Student: The target is a co-chaperone DjlA N-terminal domain-containing protein from Hyphomicrobiales: MDEAKANAREHFFAAIRTLAASSDSIQTRLINATESILQVTINEFEGDRELKIRFARILDLLAVDQDDLERTAVETAAHMTDFEAVKVADLICDFFIDLH

The starting antibody Fv is: VH: QVQLVESGGGVVQPGRSLRLSCAASGFTFSDYAMHWIRQSPGKGLEWVAIIFIVGSRQYYADSVKGRFTISRDNSKNTLYLQMNSLRAEDTAVYYCAKERVSRDITGFALDVWGQGTTVTVSS VL: DIQMTQSPSTLSTSVGDRVTITCRASQSIRSDLAWYQQKPGKAPKLLIYKASTLQSGVPSRFSGSGSGTEFTLTISSLQPDDFATYYCQQTWVVGTFGQGTKLEIK

Backbone model:
């Protein structure tokens, strides 16, 4: 049992639900899912180098900046093609699976 | 022309430190994640460290964690590797390398490498 | 850590031959694999990324295939310039490399 990742599992599950349960564009769904993802911090993956790096990659793909986290991700996702947004959504799903 | 040039290698005794530099030109340095890779006859190519576009995100191979520090100075278009507590096993040619595209979501790869700088750690 | 295993370690072959080099990952990396060519005294050169996409300027005799855990680099008709060492790299997390395959003239 890994209590250290409970917050990450909760918020990534919320992100997955947002990605799956909407008729909006994939870009809009990704923008909305990012709100949940930003509730997760890197220190929640203490002792798991692969998860730390994969989480950091997701943040970089969303262009998350420490000073304007949500606004930067909105601008980035809004400019993605459908293909690009689907690939980021796929990475989010893969990450969620590996949190268990 | 996209170019990376490493410097700062040399011969040092175990336990000592070296700082490597990687001068970047021909691309917007601040938009790319950057890597250090080393190569030795006994181990081939070994990834050493990454620094992401947000410079506070840095990750290391287990073999160097706690001893090496990757950093970047975007105002100077320069990547650094501070190597402390050097061991004989750190003897290698050190390359810096850039990811192919900014925020590559199709799987990163390293499209431009420097020519390398040699670090030799021996008594 | 994801382990990458290349085979063979060395391959003796002749100009004009079809060459196949295999790379296996210890866990699925989807299609996040790159292939590099390295000649003595030189830095590695990117050949293929995302398992099968040729980097700009790479001759069409090079191709890559595979997904998941098993990947193949193929040279359809070997040229003299192709004698080199070849490395795979997983690009799923960070850059673990295979041990290399040295391609030698027979």
């Amino acid at each position: 049992m890994d209590e250290a990742k409970a917050n990450a599992r909760e918020h990534f599950f919320a992100a997955i639900r947002t990605l799956a349960a909407s008729s909006d564009s994939i870009q809009t769904r990704l923008i909305n899912a990012t709100e949940s993802i930003l509730q997760v911090t890197i220190n929640e993956f203490e002792g798991d180098r692969e998860l730390k790096i994969r989480f950091a990659r997701i943040l970089d793909l969303l262009a998350v900046d420490q000073d304007d986290l949500e606004r930067t991700a909105v601008e980035t996702a809004a400019h993605m093609t459908d293909f690009e947004a689907v690939k980021v959504a796929d990475l989010i799903c893969d990450f969620f699976i590996d949190l268990h | 022309q996209v170019q990376l040039v490493e410097s700062g290698g040399g011969v040092v005794q175990p336990g000592r430190s070296l700082r490597l530099s990687c001068a970047a030109s021909g691309f917007t340095f601040s938009d790319y994640a950057m890597h250090w890779i080393r190569q030795s006859p006994g181990k081939g190519l070994e990834w050493v460290a990454i620094i992401f576009i947000v410079g506070s995100r840095q990750y290391y191979a287990d073999s160097v964690k706690g001893r090496f520090t990757i950093s970047r100075d975007n105002s100077k278009n320069t990547l650094y590797l501070q190597m402390n507590s050097l061991r004989a096993e750190d003897t290698a040619v050190y390359y810096c390398a850039k990811e192919r595209v900014s925020r590559d979501i199709t799987g990163f790869a390293l499209d431009v490498w420097g020519q390398g700088t040699t670090v030799t750690v021996s008594s | 850590d994801i382990q990458m295993t290349q085979s063979p370690s060395t391959l003796s072959t002749s100009v004009g031959d079809r060459v196949t080099i295999t790379c296996r990952a210890s866990q699925s990396i989807r299609s996040d694999l790159a292939w590099y060519q390295q000649k003595p005294g030189k830095a590695p050169k990117l050949l293929i990324y995302k398992a099968s996409t040729l980097q700009s300027g790479v001759p069409s005799r090079f191709s890559g295939s595979g997904s998941g855990t098993e990947f193949t680099l193929t040279i359809s008709s070997l040229q003299p310039d192709d004698f080199a060492t070849y490395y795979c790299q997983q690009t799923w997390v960070v850059g673990t490399f295979g041990q290399g395959t040295k391609l030698e003239i027979k």

How does it sit?

Tutor: It rests against a largely helical surface. Numbering sequentially along each chain, VH Phe52 and Tyr59 cover the target's stretch from Lys52 to Asp60, while VL Trp92, Val93 and Val94 meet target Glu50, Ile53 and Arg54. Salt bridges join VH Glu99 to target Arg57, VH Arg57 to target Asp60, and VL Arg30 to target Asp94. All structures and binding changes here are computed predictions, not measurements.

Student: VH Val54 grazes target Asp60 and Val64. How does valine 54 to threonine change binding?

Tutor: It is predicted to erode binding, and no reliable pose emerges. Such light contacts do not explain the loss.

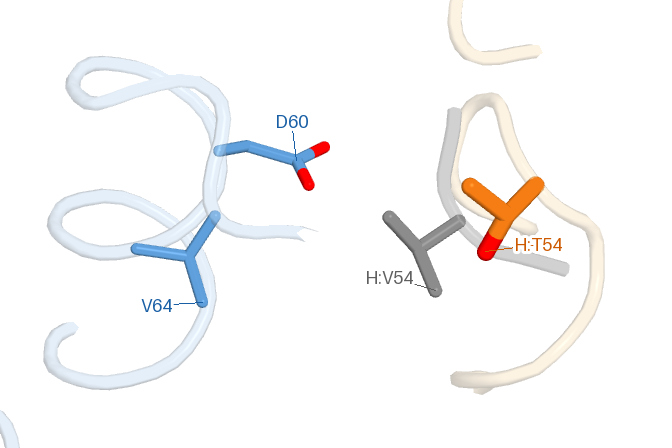
VH valine 54 to threonine, overlaid on the earlier pose near target Asp60 and Val64, with the old side chain gray, the new orange and target residues blue. These views use one predicted model apiece and draw its polar contacts as dashes; the text counts only contacts that most of the models share.

Student: VH Ile53 hydrogen-bonds to target Asp60 through its backbone. Is isoleucine 53 to threonine beneficial, detrimental or neutral?

Tutor: Beneficial in the prediction, so this mutant becomes the current lead. Threonine keeps the backbone bond, adds a side-chain bond and packs against Asp60. Its hydroxyl probably suits the carboxylate better than hydrocarbon does.

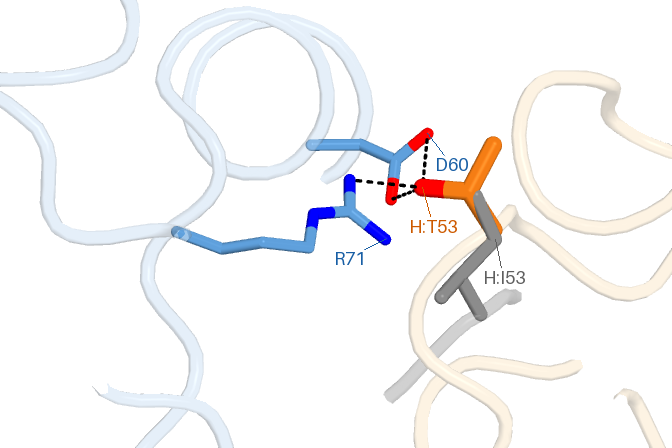
VH isoleucine 53 to threonine, with target Asp60 and Arg71.

Student: VH Phe108 brushes target Arg57, and VL Arg30 now forms salt bridges with target Asp94 and Asp98. How would VH phenylalanine 108 to arginine with VL arginine 30 to isoleucine change engagement?

Tutor: Predicted engagement weakens sharply, with no dependable pose. One replacement puts positive charge near a target arginine and the other removes salt bridges; either could hurt.

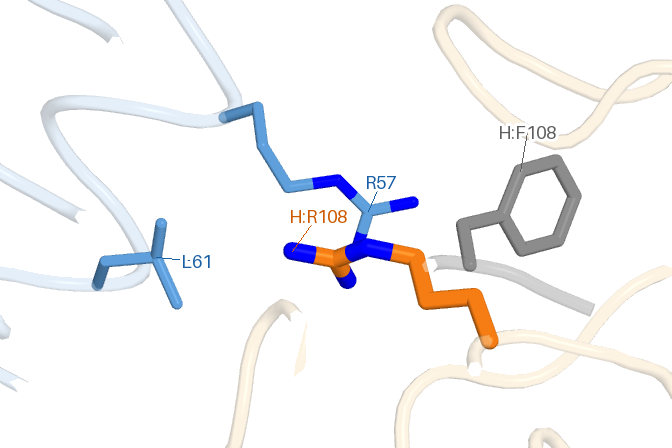
VH phenylalanine 108 to arginine, with target Arg57 and Leu61.

Student: Would VH threonine 53 to isoleucine with VL arginine 30 to tyrosine mature affinity? The old residues hold target Asp60 and the Asp94 and Asp98 pair, respectively.

Tutor: No, predicted affinity falls steeply, and the pose is uncertain. Losing both a hydroxyl and a positive charge likely leaves those acids poorly partnered.

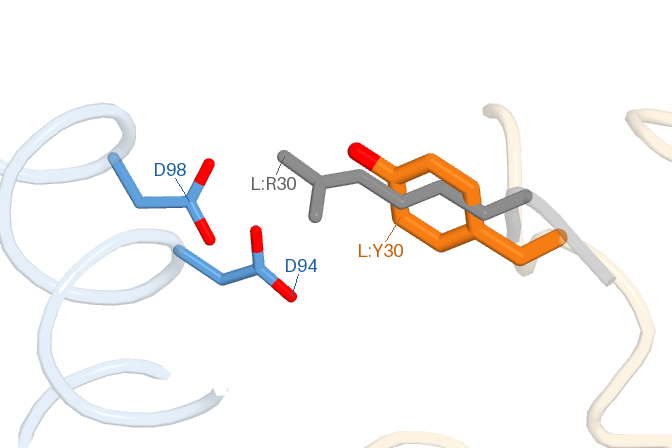
VL arginine 30 to tyrosine, with target Asp94 and Asp98.

Student: VH Ile50 skims target Arg57; in the current lead, VH Val54 makes a backbone bond to target Asp60 and touches Asp65. Does isoleucine 50 to leucine with valine 54 to proline bind better or worse?

Tutor: Worse, as modelled. The leucine only grazes the target, the proline has no steady contact, and VH Thr53 loses its backbone bond and packing with Asp60. Proline lacks an amide hydrogen and may distort the loop, though it is not tested alone.

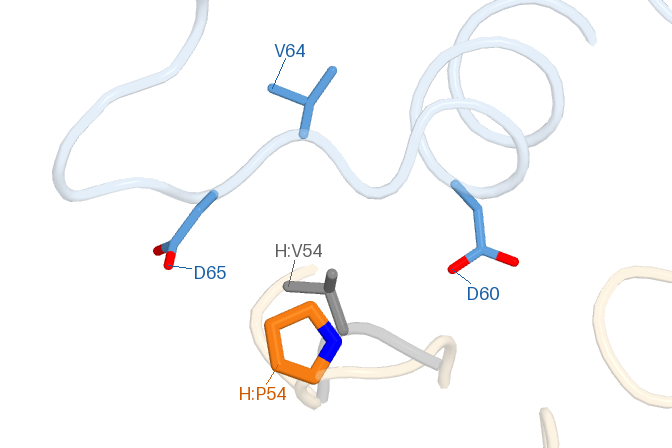
VH valine 54 to proline, with target Asp60, Val64 and Asp65.

Student: VH Phe52 lies against target Arg57 and Asp60, while VH Thr106 just reaches target Lys87 and Leu91. What do phenylalanine 52 to glutamate and threonine 106 to methionine do?

Tutor: They greatly erode predicted binding, leaving no trustworthy pose. Trading a ring for an acid beside Asp60 is a plausible cause, but methionine may contribute.

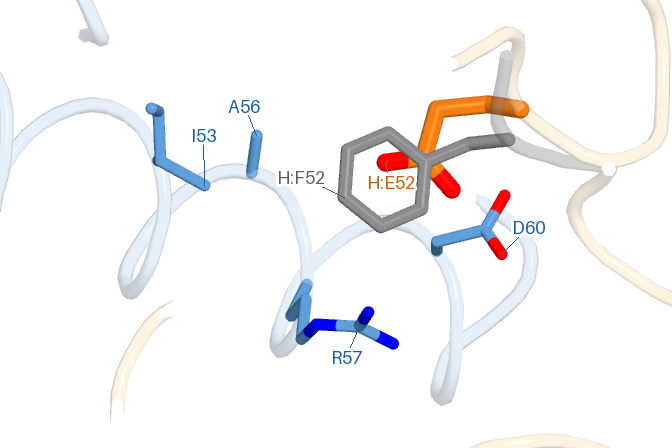
VH phenylalanine 52 to glutamate, overlaid on the earlier pose near target Ala56, Arg57 and Asp60.

Student: How would you label VL arginine 30 to leucine alone, at the contact with target Asp94 and Asp98?

Tutor: Strongly detrimental in the prediction, with no settled pose. This replacement is enough by itself, suggesting that the acidic patch needs a positive partner. That fits the isoleucine and tyrosine mutants too.

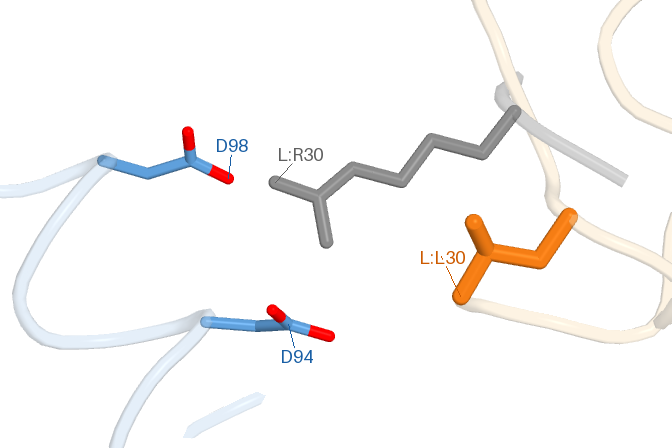
VL arginine 30 to leucine, with target Asp94 and Asp98.

Student: VH Thr53 bonds to and packs against target Asp60, and VH Phe108 brushes target Arg57. How do threonine 53 to serine and phenylalanine 108 to tyrosine affect engagement?

Tutor: They are expected to weaken it. Serine keeps the side-chain bond but loses the backbone bond and packing, while tyrosine still only brushes Arg57. Threonine's methyl may help seat the loop, although the pairing leaves that open.

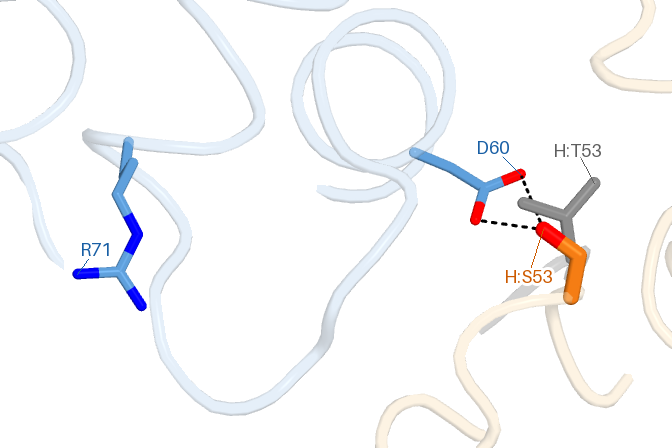
VH threonine 53 to serine, with target Asp60 and Arg71.

Student: VH Asp104 touches target Lys87, and VH Ile105 meets target Arg57, Leu61 and Leu91. Do aspartate 104 to tyrosine and isoleucine 105 to glutamate mature affinity?

Tutor: No, predicted affinity stays about flat, and the current lead stands. Tyrosine reaches target Thr76, Met80 and Glu84, while glutamate takes over at Lys87. New contacts may offset the lost hydrophobic packing.

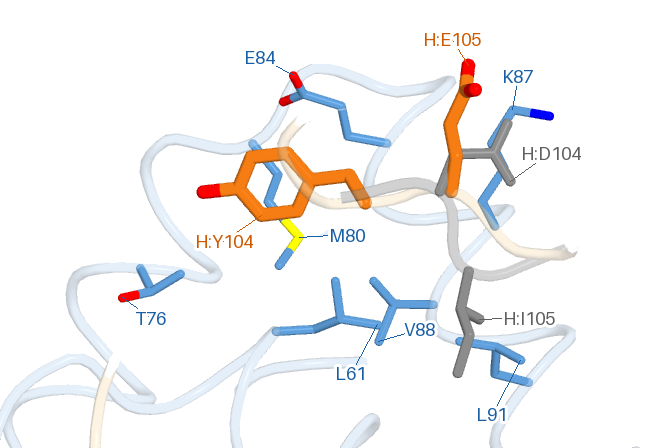
VH aspartate 104 to tyrosine and isoleucine 105 to glutamate, with target Leu61, Met80, Glu84 and Lys87.

Student: VH Phe52 covers target Arg57 and Asp60, and VL Val93 touches target Glu50 and Ile53. How does VH phenylalanine 52 to arginine with VL valine 93 to threonine compare?

Tutor: Predicted binding is far worse, without a reliable pose. The new arginine could be repelled by target Arg57, but the two effects cannot be separated.

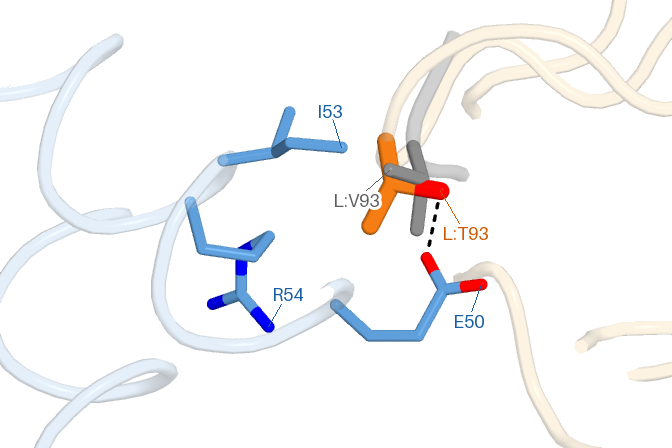
VL valine 93 to threonine, with target Glu50, Ile53 and Arg54.

Student: VH Tyr59 rests on target Ile53 and Ala56. What does tyrosine 59 to isoleucine do?

Tutor: It leaves predicted binding about as is and is not kept. Isoleucine meets target Arg49, Lys52 and Ile53. VH Asp62 and Lys65 gain salt bridges to target Arg49 and Glu46, respectively, while VH Tyr60 loses its backbone bond to Arg49. The ring seems dispensable.

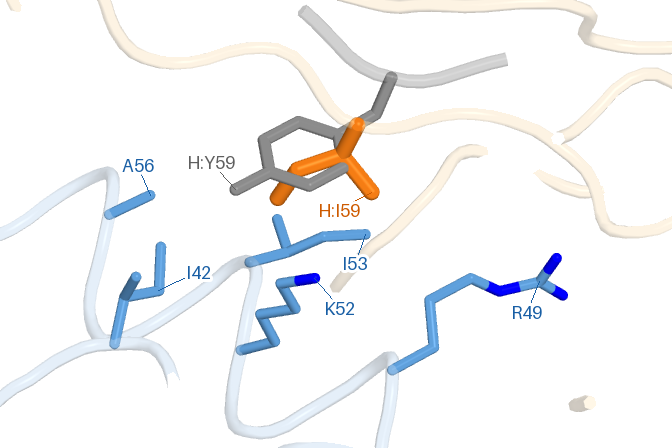
VH tyrosine 59 to isoleucine, with target Arg49, Lys52, Ile53 and Ala56.

Student: VH Phe52 and Val54 both contact target Asp60. Which label fits phenylalanine 52 to tyrosine with valine 54 to tyrosine?

Tutor: Heavily detrimental, as computed, with no convincing pose. The added bulk may crowd the loop around Asp60, though either tyrosine could be responsible.

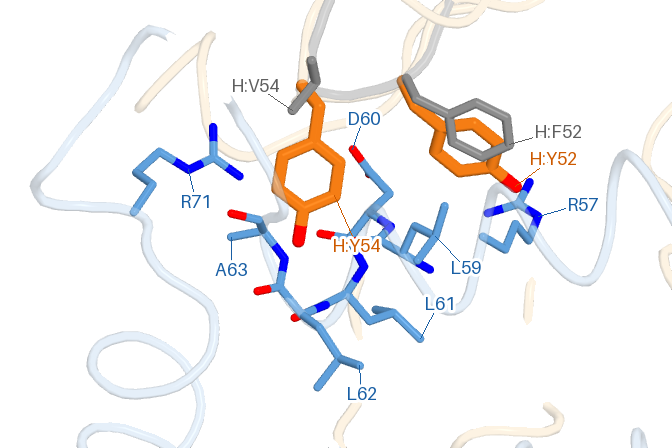
VH phenylalanine 52 to tyrosine and valine 54 to tyrosine, overlaid on the earlier pose near target Arg57, Asp60 and Leu61.

Student: VL Trp92 leans on target Arg54, and VL Val93 on target Glu50 and Ile53. How do tryptophan 92 to leucine and valine 93 to serine change engagement?

Tutor: Predicted engagement strengthens greatly, making this the current lead. Leucine retains the Arg54 contact. Serine hydrogen-bonds to Glu50, packs against Glu50, Ile53 and Arg54, and makes a backbone bond to target Arg57. VH Asp62 also pairs with target Arg49. Smaller side chains may let the loop settle closer, but the credit belongs to the pair.

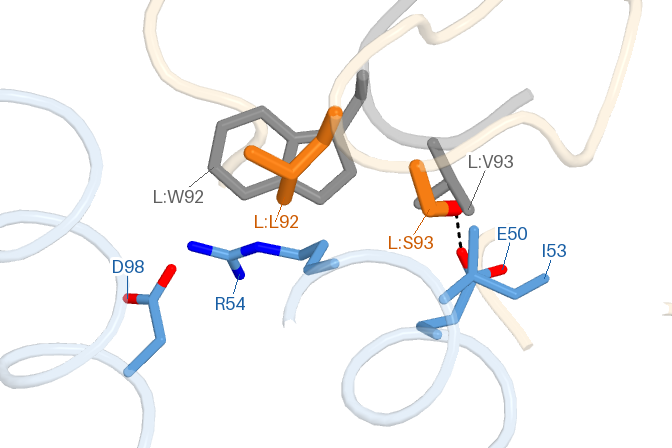
VL tryptophan 92 to leucine and valine 93 to serine, with target Glu50, Ile53 and Arg54.

Student: VH Phe108 now packs against target Arg57, and VL Val94 against target Ile53. Would VH phenylalanine 108 to glutamine with VL valine 94 to tryptophan mature affinity?

Tutor: No, predicted affinity drops. Both new residues only skim the target, and VH Asp62 loses its salt bridge. Tryptophan may be too large to nestle against Ile53, and glutamine may cover Arg57 less well.

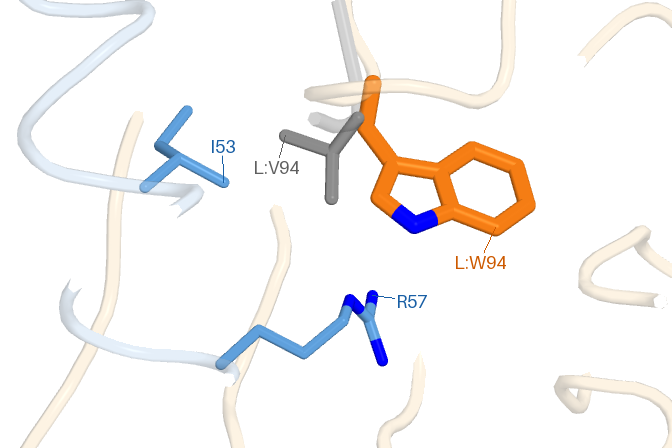
VL valine 94 to tryptophan, with target Ile53 and Arg57.

Student: VH Thr53 and VL Ser93 hydrogen-bond to target Asp60 and Glu50, respectively. Is VH threonine 53 to tryptophan with VL serine 93 to leucine better or worse?

Tutor: Far worse in the prediction, with no dependable pose. Both acids lose a hydroxyl partner, and the larger replacements probably fit poorly.

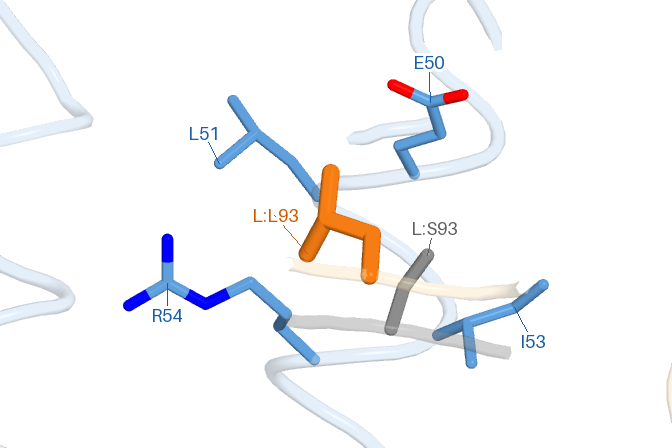
VL serine 93 to leucine, with target Glu50, Ile53 and Arg54.

Student: VH Val54 has a backbone bond to target Asp60, and VH Ser102 has no steady target contact. What do valine 54 to threonine and serine 102 to glycine do?

Tutor: They boost predicted binding and are carried into the current lead. Threonine only grazes Asp60, and glycine target Leu61, so contacts do not explain the gain. The same threonine hurts the starting design; glycine's flexibility or the intervening replacements may make the difference.

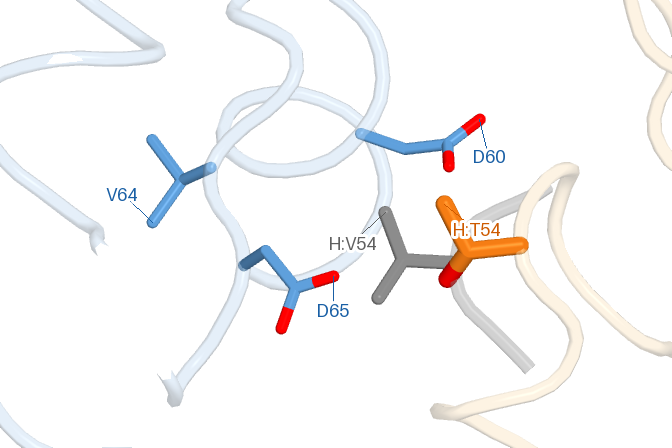
VH valine 54 to threonine, with target Asp60, Val64 and Asp65.

Student: VH Ile50 skims target Arg57, and VH Phe52 covers target Ala56, Arg57 and Asp60. How would you label isoleucine 50 to tyrosine with phenylalanine 52 to leucine?

Tutor: Markedly detrimental, as modelled. Tyrosine touches target Ile53 and bonds to Arg57, but leucine misses Arg57. VH Thr53 and Tyr60 lose their backbone bonds, and VH Thr106 leaves target Phe83. The pair seems to shift the interface, costing more than it adds.

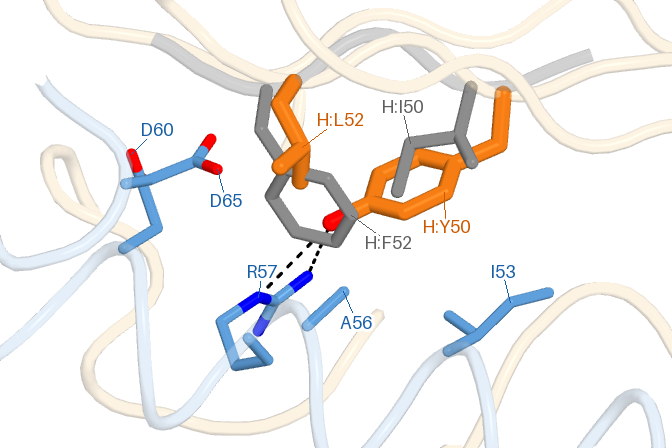
VH isoleucine 50 to tyrosine and phenylalanine 52 to leucine, with target Ile53, Ala56, Arg57 and Asp60.

Student: VH Glu99 forms a salt bridge with target Arg57. How does glutamate 99 to aspartate change engagement?

Tutor: Predicted engagement is about unchanged, so the current lead stays. The bridge survives while other contacts shift, suggesting that either acid can reach.

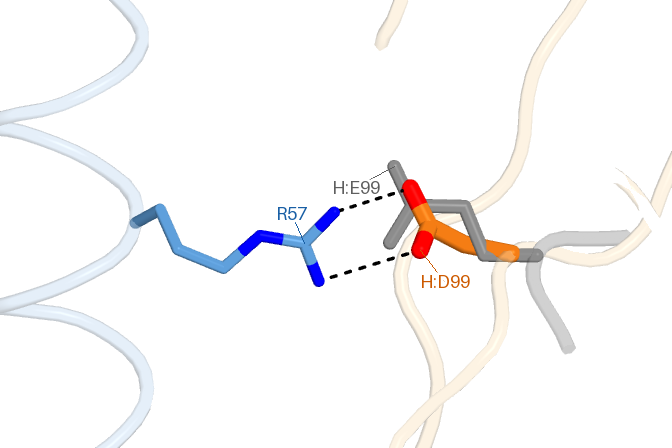
VH glutamate 99 to aspartate, with target Arg57.

Student: Which design comes out best?

Tutor: The one carrying VH Thr53, Thr54 and Gly102 with VL Leu92 and Ser93. It is predicted to bind far better than the start, with a confidently modelled interface. Its sequence is: VH: QVQLVESGGGVVQPGRSLRLSCAASGFTFSDYAMHWIRQSPGKGLEWVAIIFTTGSRQYYADSVKGRFTISRDNSKNTLYLQMNSLRAEDTAVYYCAKERVGRDITGFALDVWGQGTTVTVSS VL: DIQMTQSPSTLSTSVGDRVTITCRASQSIRSDLAWYQQKPGKAPKLLIYKASTLQSGVPSRFSGSGSGTEFTLTISSLQPDDFATYYCQQTLSVGTFGQGTKLEIK

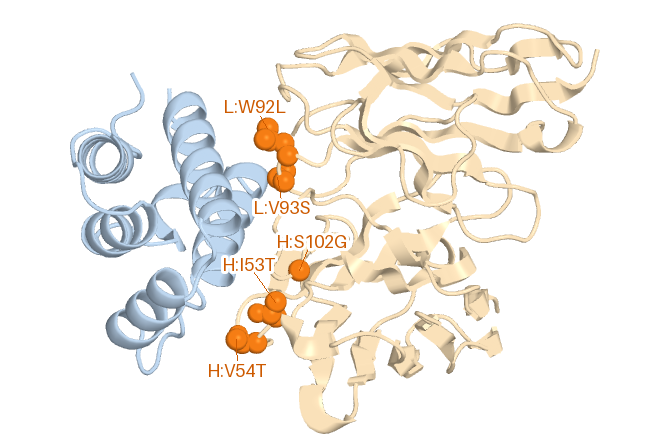
The final complex, with the target pale blue, the binder pale orange and side chains differing from the start as orange spheres.

Student: What does this target want from a binder?

Tutor: The predictions favor partners for its exposed acids: threonine at VH 53 for Asp60, arginine at VL 30 for Asp94 and Asp98, and serine at VL 93 for Glu50, alongside leucine at VL 92. Target Arg57 suits an acid at VH 99 and phenylalanines at VH 52 and 108, though those rings are only ever replaced in double mutants. Target Ile53 suits hydrophobic packing from valine at VL 94 and tyrosine or isoleucine at VH 59.

The predictions argue most clearly against removing the positive charge at VL 30. From paired replacements, they also caution against charge at VH 52, proline at VH 54, and extra bulk at VH 53 and 54 or VL 93 and 94.